# Fitting a nanobody to an Amphi-Trp protein

The target is an Amphi-Trp domain-containing protein from the salt-loving archaeon Halogranum. The modelled site spans a loop of acidic and hydrophobic residues and the neighbouring strands.

Target sequence: MSKVTTLGELDVFDHVRVLLTDDTEIEGRATAIDYVPDERLRLELRPRHSGVRYELSAEHGGSRWSPVRVRRCDTEADAVEWESLGNVGGVSVRPDTSASV

Starting nanobody: QVQLVESGGGSVQAGGSLRLSCAASGNISIFAHMGWFRQGPGKEREGVASIKIDDGRTYYTDSVKGRFTISQDNAKNTIYLQMNSLKPEDTAMYFCAGRLPREERTGSLGGGYYWGRGTQVTVSS

Here is the predicted structure of the unmutated complex.
């Protein structure tokens, strides 16, 4: 399953871990998912208690998906300023298990 | 096949309020979550608010937090968006959406989404 499909099939509030191509790791709950198969992906990740949010986005150019781009902004700032962080390299949905209690 | 029909859009002065409704033709409990999206002139569609149908947890995009409230009435198979302190930048076509649980999406061409036709909200300064 591709990175885009994995991200597009998330439900709101699913927890996900994302590894960027520079080995930066981000994680959070998925929100604001807008996925149209073979057209576009946009979603937001909200880490618990971090004061930032991430936007992940990609477009389908007719034959293949673009890389999934990542931007970050400070959720508590007065002005919204997005900072590019690069591209998604890997995605994993972190299971909610009883072992984590 | 469930249909979603939005209502309650219109024109209002800045600082005013509107309440959007999204009535489903069937039981909304079939959805994992429902929500509101909007698309302003020359902009991409963005998520505004979501509600997880089984437990009522909500999400709001930052630009509407504190001003907009999403709610559900399962008996009426309807979700609402109460929009207060409206601003000109809230001007958009507002769409209701519902998404099936992951296990129910097999065979769906739209990724398990059901969309309404939209209702226009125009906020004048």
């Amino acid at each position: 399953m591709s990175k885009v499909t994995t991200l597009g099939e998330l439900d709101v509030f699913d927890h996900v871990r994302v590894l960027l191509t520079d080995d930066t790791e981000i994680e959070g709950r998925a929100t604001a998912i807008d996925y149209v198969p073979d057209e576009r992906l946009r979603l937001e990740l909200r880490p618990r208690h971090s004061g930032v949010r991430y936007e992940l986005s990609a477009e389908h150019g007719g034959s293949r998906w673009s890389p999934v781009r990542v931007r970050r902004c400070d959720t508590e700032a007065d002005a919204v300023e997005w900072e590019s962080l690069g591209n998604v390299g890997g995605v994993s949905v972190r299971p909610d298990t009883s072992a984590s209690v | 096949q469930v249909q979603l029909v939005e209502s309650g859009g219109g024109s209002v002065q800045a600082g005013g309020s509107l309440r959007l409704s999204c009535a489903a033709s069937g039981n909304i409990s079939i959805f994992a979550h429902m929500g509101w999206f909007r698309q302003g002139p020359g902009k991409e569609r963005e998520g505004v608010a979501s509600i997880k149908i089984d437990d009522g947890r909500t999400y709001y995009t930052d630009s509407v937090k504190g001003r907009f409230t999403i709610s559900q009435d399962n008996a009426k198979n309807t979700i609402y968006l109460q929009m207060n302190s409206l601003k000109p930048e809230d001007t958009a076509m507002y769409f209701c959406a519902g998404r099936l649980p992951r296990e129910e999406r097999t065979g769906s061409l739209g990724g398990g989404y059901y969309w309404g036709r939209g209702t226009q909200v125009t906020v004048s300064s």

All structures and binding effects here are computed, not measured. Numbering runs sequentially along each chain, with no antibody scheme. Residues belong to the nanobody unless marked as the target's. Each mutant is built from and compared with the reference, the best design so far.

## The CDR2 and CDR3 surfaces

What does Thr58Ile/Tyr59Trp do? Thr58 grazes target Phe13, while Tyr59 rests against target Phe13, Thr31 and Arg46 and hydrogen-bonds to target Glu44. The mutant ranks better and becomes the reference. Ile58 stays peripheral, and Trp59 trades target Glu44 and Arg46 for Ala32. A broader ring may suit this patch, though neither swap is isolated.

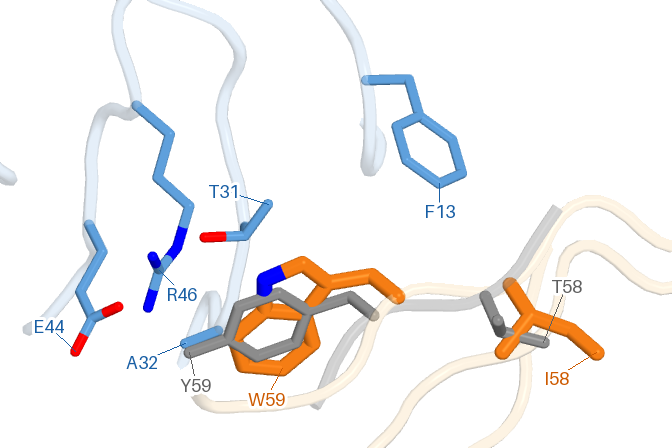
Thr58Ile/Tyr59Trp near target Phe13, Thr31 and Ala32, with old side chains gray, new ones orange and target residues blue. Dashes in these pictures mark polar contacts in a single prediction; the text follows the consensus of the predictions, so the two can differ.

How about Ser50Ile/Tyr113Lys? Ser50 skims target Val12, and Tyr113 lies against target Tyr35 while hydrogen-bonding to the target's Ile33 backbone. Predicted affinity falls. Ile50 presses on target Val12, but Lys113 finds no lasting partner. Crowding at 50 or lost packing at 113 could be responsible.

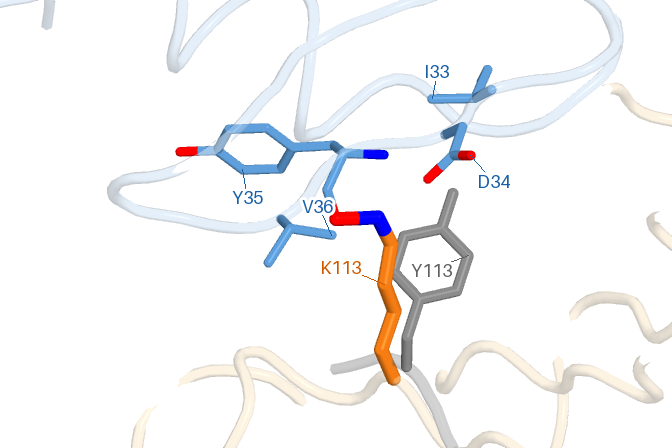
Tyr113Lys beside target Ile33 and Tyr35.

What follows from Arg102His/Gly111Val? Arg102 forms salt bridges with target Asp11 and Asp14 and bonds to the target's Glu9 backbone, while Gly111 brushes target Pro37. This mutant underperforms in silico. Val111 settles against that proline, but His102 loses the salt bridges, plausibly because histidine is shorter and mostly neutral.

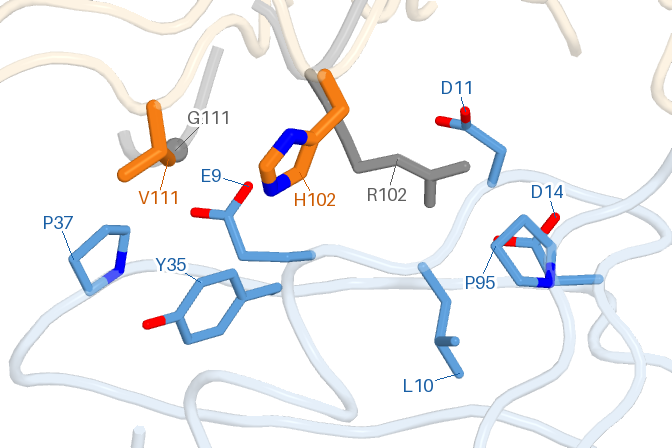
Arg102His/Gly111Val with target Asp11, Asp14 and Pro37.

And Ser50Asp/Arg57Val? Ser50 borders target Val12, while Arg57 leans on target Phe13 and pairs with target Asp96. The mutant ranks far worse. Val57 keeps the ring contact without the salt bridge, and Asp50 puts a charge beside a hydrophobic side chain. Either could be costly.

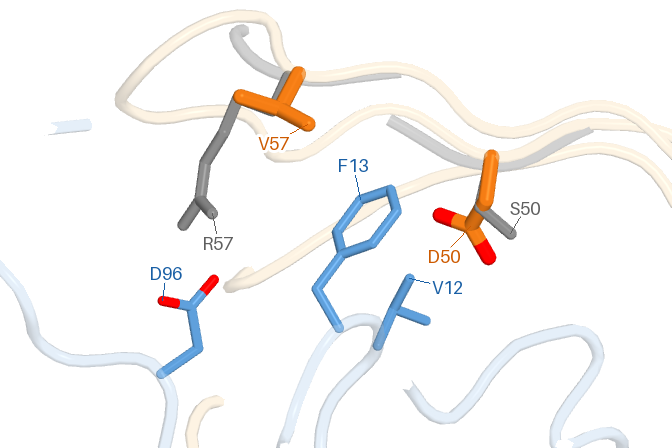
Ser50Asp/Arg57Val with target Val12, Phe13 and Asp96.

With Trp59 covering target Phe13, Thr31 and Ala32, and Gly111 near target Pro37, what does Trp59Tyr/Gly111Ala change? The pair is predicted to be harmless, and the reference stays. Tyr59 hydrogen-bonds to target Glu44 and Arg46, and Ala111 meets target Tyr35 and Pro37. These contacts may offset the smaller ring.

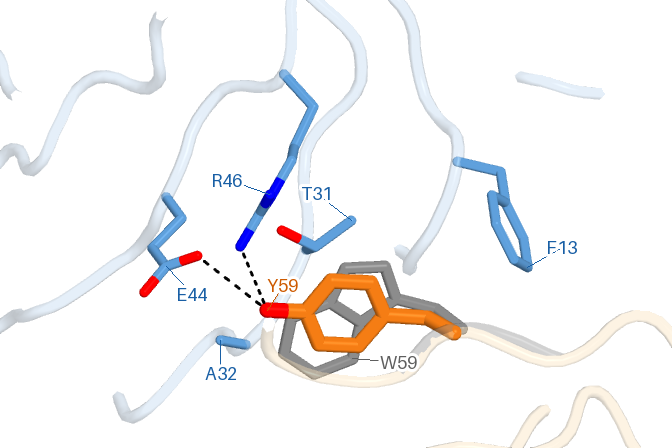
Trp59Tyr among target Phe13, Glu44 and Arg46.

How does Arg57Gln/Gly111Met fare, replacing the arginine on target Phe13 and Asp96 and the glycine by target Pro37? It is predicted to destabilize the complex. Gln57 still meets target Phe13 and hydrogen-bonds to target Arg29 and Asp96, while Met111 lies against target Tyr35 and Pro37. The contacts offer no clear explanation.

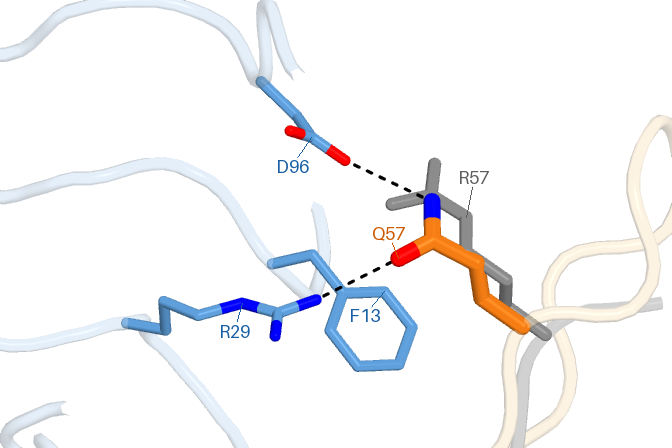
Arg57Gln near target Phe13, Arg29 and Asp96.

What of Arg57Met/Tyr113Phe, which alters that same arginine and the tyrosine on target Ile33 and Tyr35? Predicted affinity holds about level, so neither swap is kept. Both positions retain packing while losing their polar bonds, and Thr61 gains a hydrogen bond to target Arg53. The salt bridge at 57 seems dispensable in this setting.

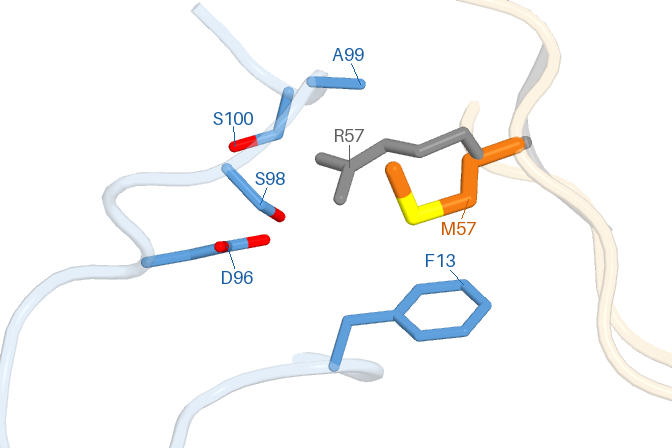
Arg57Met near target Phe13, Asp96 and Ser98.

Where does Arg57Thr/Gly110Lys land, given Arg57's contacts with target Phe13 and Asp96 and Gly110's faint ones with target Tyr35 and Pro37? It ranks worse. Thr57 keeps only the ring contact, and Lys110 adds nothing firm. A short, branched side chain may replace arginine less well than methionine does, though Lys110 could share the blame.

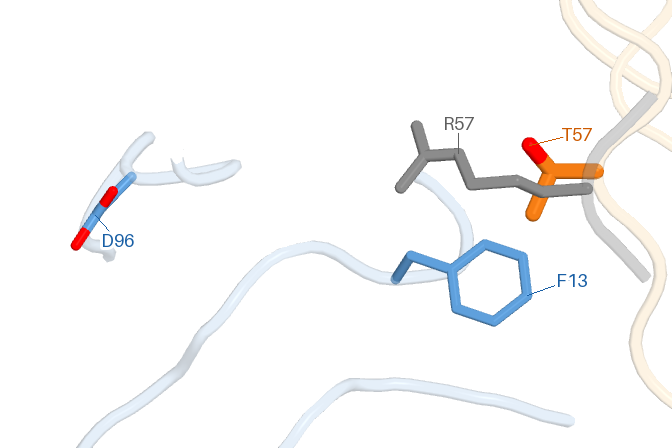
Arg57Thr with target Phe13 and Asp96.

What does Gly110Asn do alone, at the fringe of target Tyr35 and Pro37? It ranks about the same and is not carried forward. Asn110 makes equally faint contact, suggesting that this position contributes little.

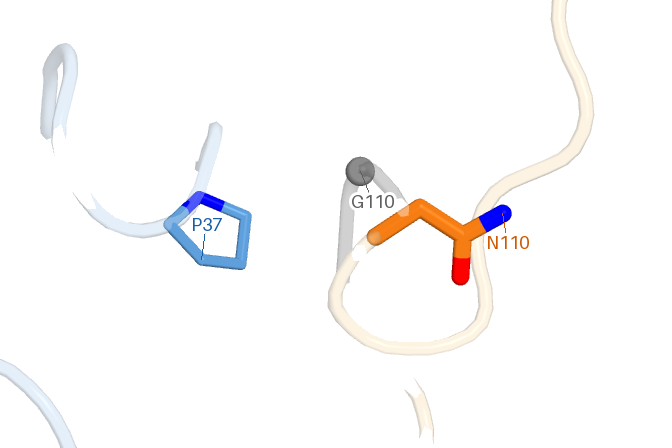
Gly110Asn beside target Pro37.

What happens with Trp59Tyr/Tyr113Lys, changing the rings that lie on target Phe13 and Tyr35, respectively? Predicted affinity falls sharply. Tyr59 again bonds to target Glu44 and Arg46. Lys113 reaches the target's Ile33 backbone but leaves its Tyr35. Since Tyr59 is tolerated alongside Ala111, lysine is the likelier cause.

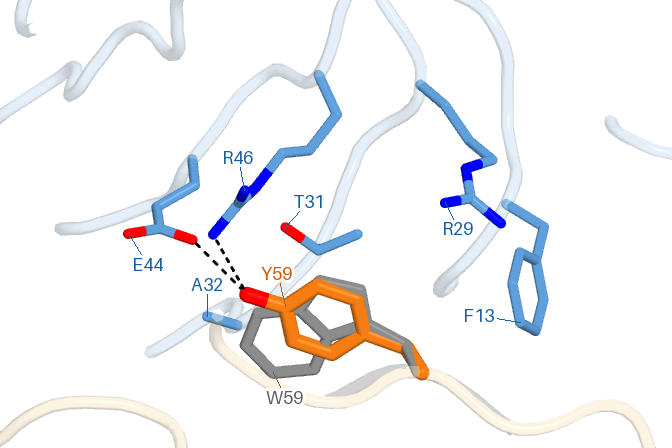
Trp59Tyr with target Phe13, Thr31, Glu44 and Arg46.

How does Arg102Lys/Tyr113Val compare? Arg102 holds target Glu9, Asp11 and Asp14, and Tyr113 holds target Ile33 and Tyr35. The mutant outperforms the reference in silico and replaces it. Lys102 keeps the bridge to target Asp14 and lies along target Leu10 and Asp11, while Val113 only skims target Tyr35 and Pro37. Polar bonds disappear here and elsewhere, so the contacts do not readily explain the gain.

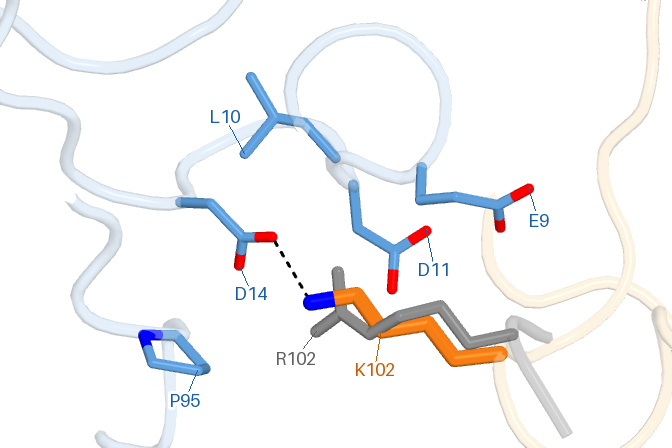
Arg102Lys beside target Leu10, Asp11 and Asp14.

## CDR1 and CDR2 at the target's loop

What comes of Ala32Gly/Ile58Tyr, where the old residues just reach target Asp11 and Phe13, respectively? It is predicted to be very harmful. Gly32 loses touch, neighbouring His33 slips off target Asp11, and Tyr58 stays marginal. Glycine may loosen CDR1, but its effect cannot be separated from the tyrosine's.

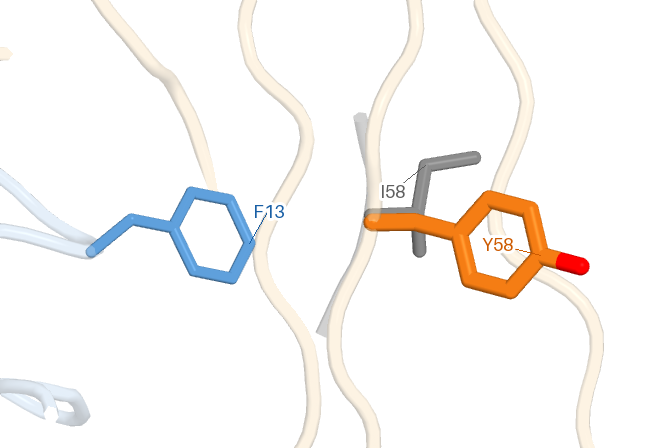
Ile58Tyr near target Phe13.

And Asp55Glu/Trp59Val? Asp55 has no stable partner, whereas Trp59 spans target Phe13, Thr31 and Ala32. The mutant ranks worse. Glu55 hydrogen-bonds to target Ser98 but approaches the like charge of target Asp96, and Val59 misses target Ala32. Repulsion and reduced coverage are both plausible costs.

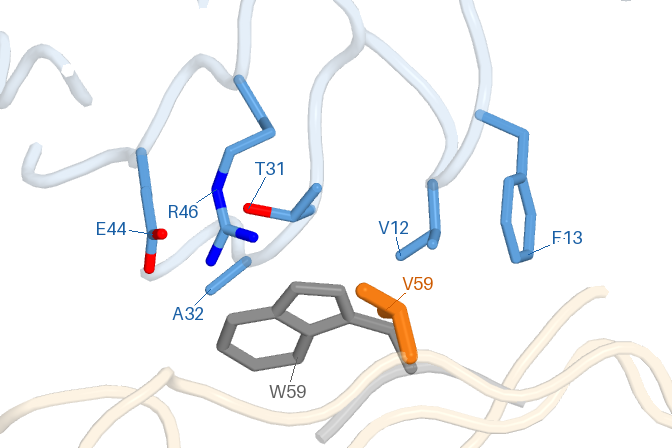
Trp59Val with target Phe13, Thr31 and Ala32.

His33 nestles against target Asp11 and Val12, so what does His33Arg do? It ranks far worse. The mutant cannot be placed reliably on the target, leaving its contacts unknown. Arginine may be too long for this spot, despite the nearby acid.

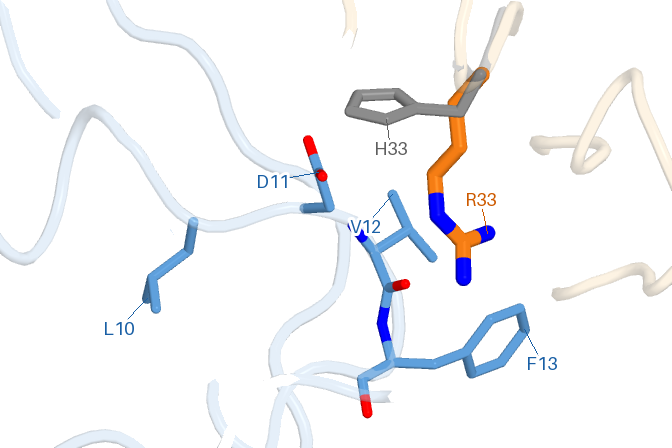
His33Arg laid onto the reference's pose, near target Asp11 and Val12.

## Around the target's Gly8 to Asp14 stretch

What is the effect of Arg99Trp, where arginine pairs with target Glu9 and hydrogen-bonds to the target's Gly8 backbone? Predicted affinity drops steeply. Trp99 merely grazes target Ile33, and Arg105 also loses its bridge to target Glu9. The bulky, neutral ring probably disrupts a shared charge network.

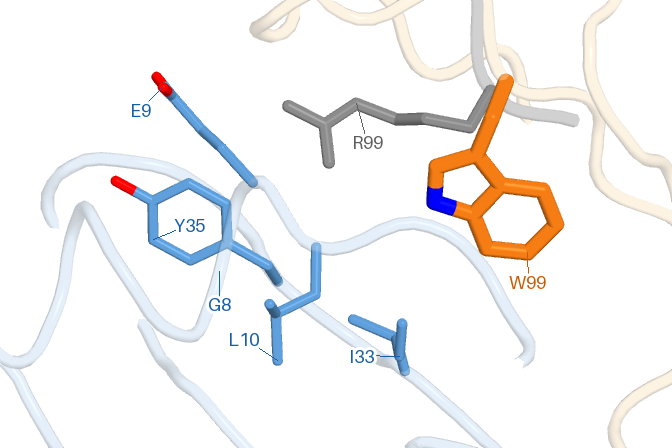
Arg99Trp among target Gly8, Glu9 and Ile33.

What about Ser50Gly, at the serine lightly touching target Val12? This swap is predicted to stabilize the complex and joins the reference. Gly50 makes no lasting contact, so any benefit seems indirect, perhaps from extra room for neighbouring side chains. That would fit the poorer results of the mutants carrying Ile50 or Asp50.

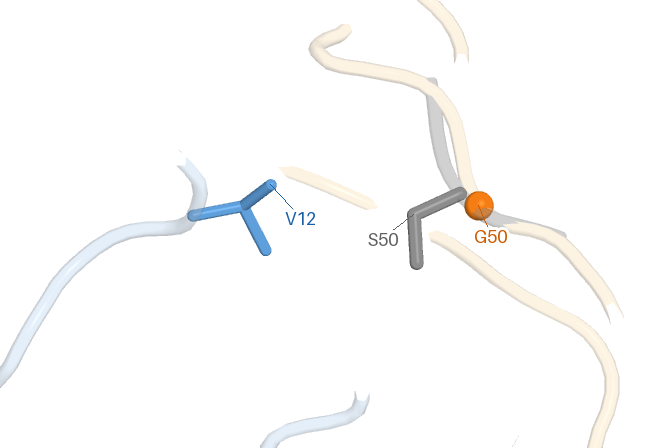
Ser50Gly beside target Val12.

How does Lys102His fare, replacing a lysine that rests on target Asp11 and pairs with target Asp14? It underperforms in silico. His102 shifts to target Glu9, touching it and bonding to its backbone, but the salt bridge is gone. Both His102 mutants thus suggest a preference for positive charge here.

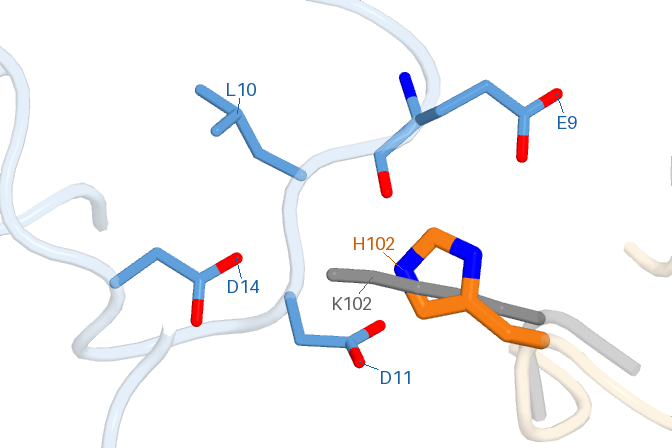
Lys102His with target Glu9, Asp11 and Asp14.

## The whole interface

The best design carries Ser50Gly/Thr58Ile/Tyr59Trp/Arg102Lys/Tyr113Val. It ranks far better than the start, and its interface is predicted with confidence.

Its sequence: QVQLVESGGGSVQAGGSLRLSCAASGNISIFAHMGWFRQGPGKEREGVAGIKIDDGRIWYTDSVKGRFTISQDNAKNTIYLQMNSLKPEDTAMYFCAGRLPKEERTGSLGGGVYWGRGTQVTVSS

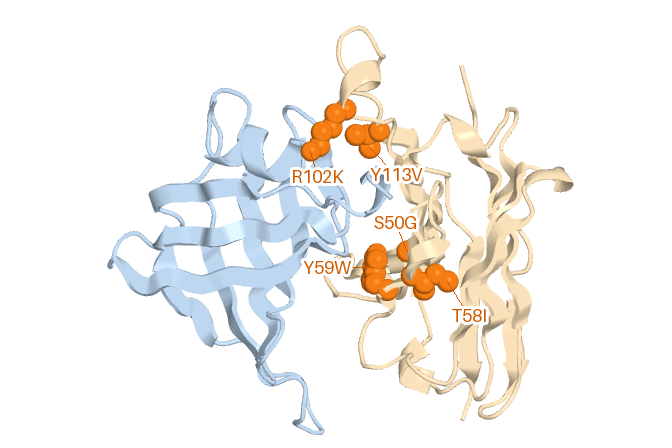
The final complex, with the target pale blue, the nanobody pale orange and side chains that differ from the start as orange spheres.

The predictions favor positive CDR3 side chains facing the target's Glu9, Asp11 and Asp14: Arg99, lysine or arginine at 102, and Arg105, which is never varied. Around the target's Val12 and Phe13, they favor His33, an aromatic ring at 59, arginine or perhaps methionine at 57, and glycine at 50. Position 113 appears to accept aromatic or nonpolar residues, while extra bulk at 110 or 111 shows no benefit. Framework residues Phe37, Glu44 and Asp62 add modelled contacts but remain untested.

The clearest things to avoid, from single swaps, are arginine at 33, tryptophan at 99 and histidine at 102. With less certainty, the paired swaps argue against lysine at 113, larger residues at 50, short branched ones at 57 or 59, and Gly32 combined with Tyr58.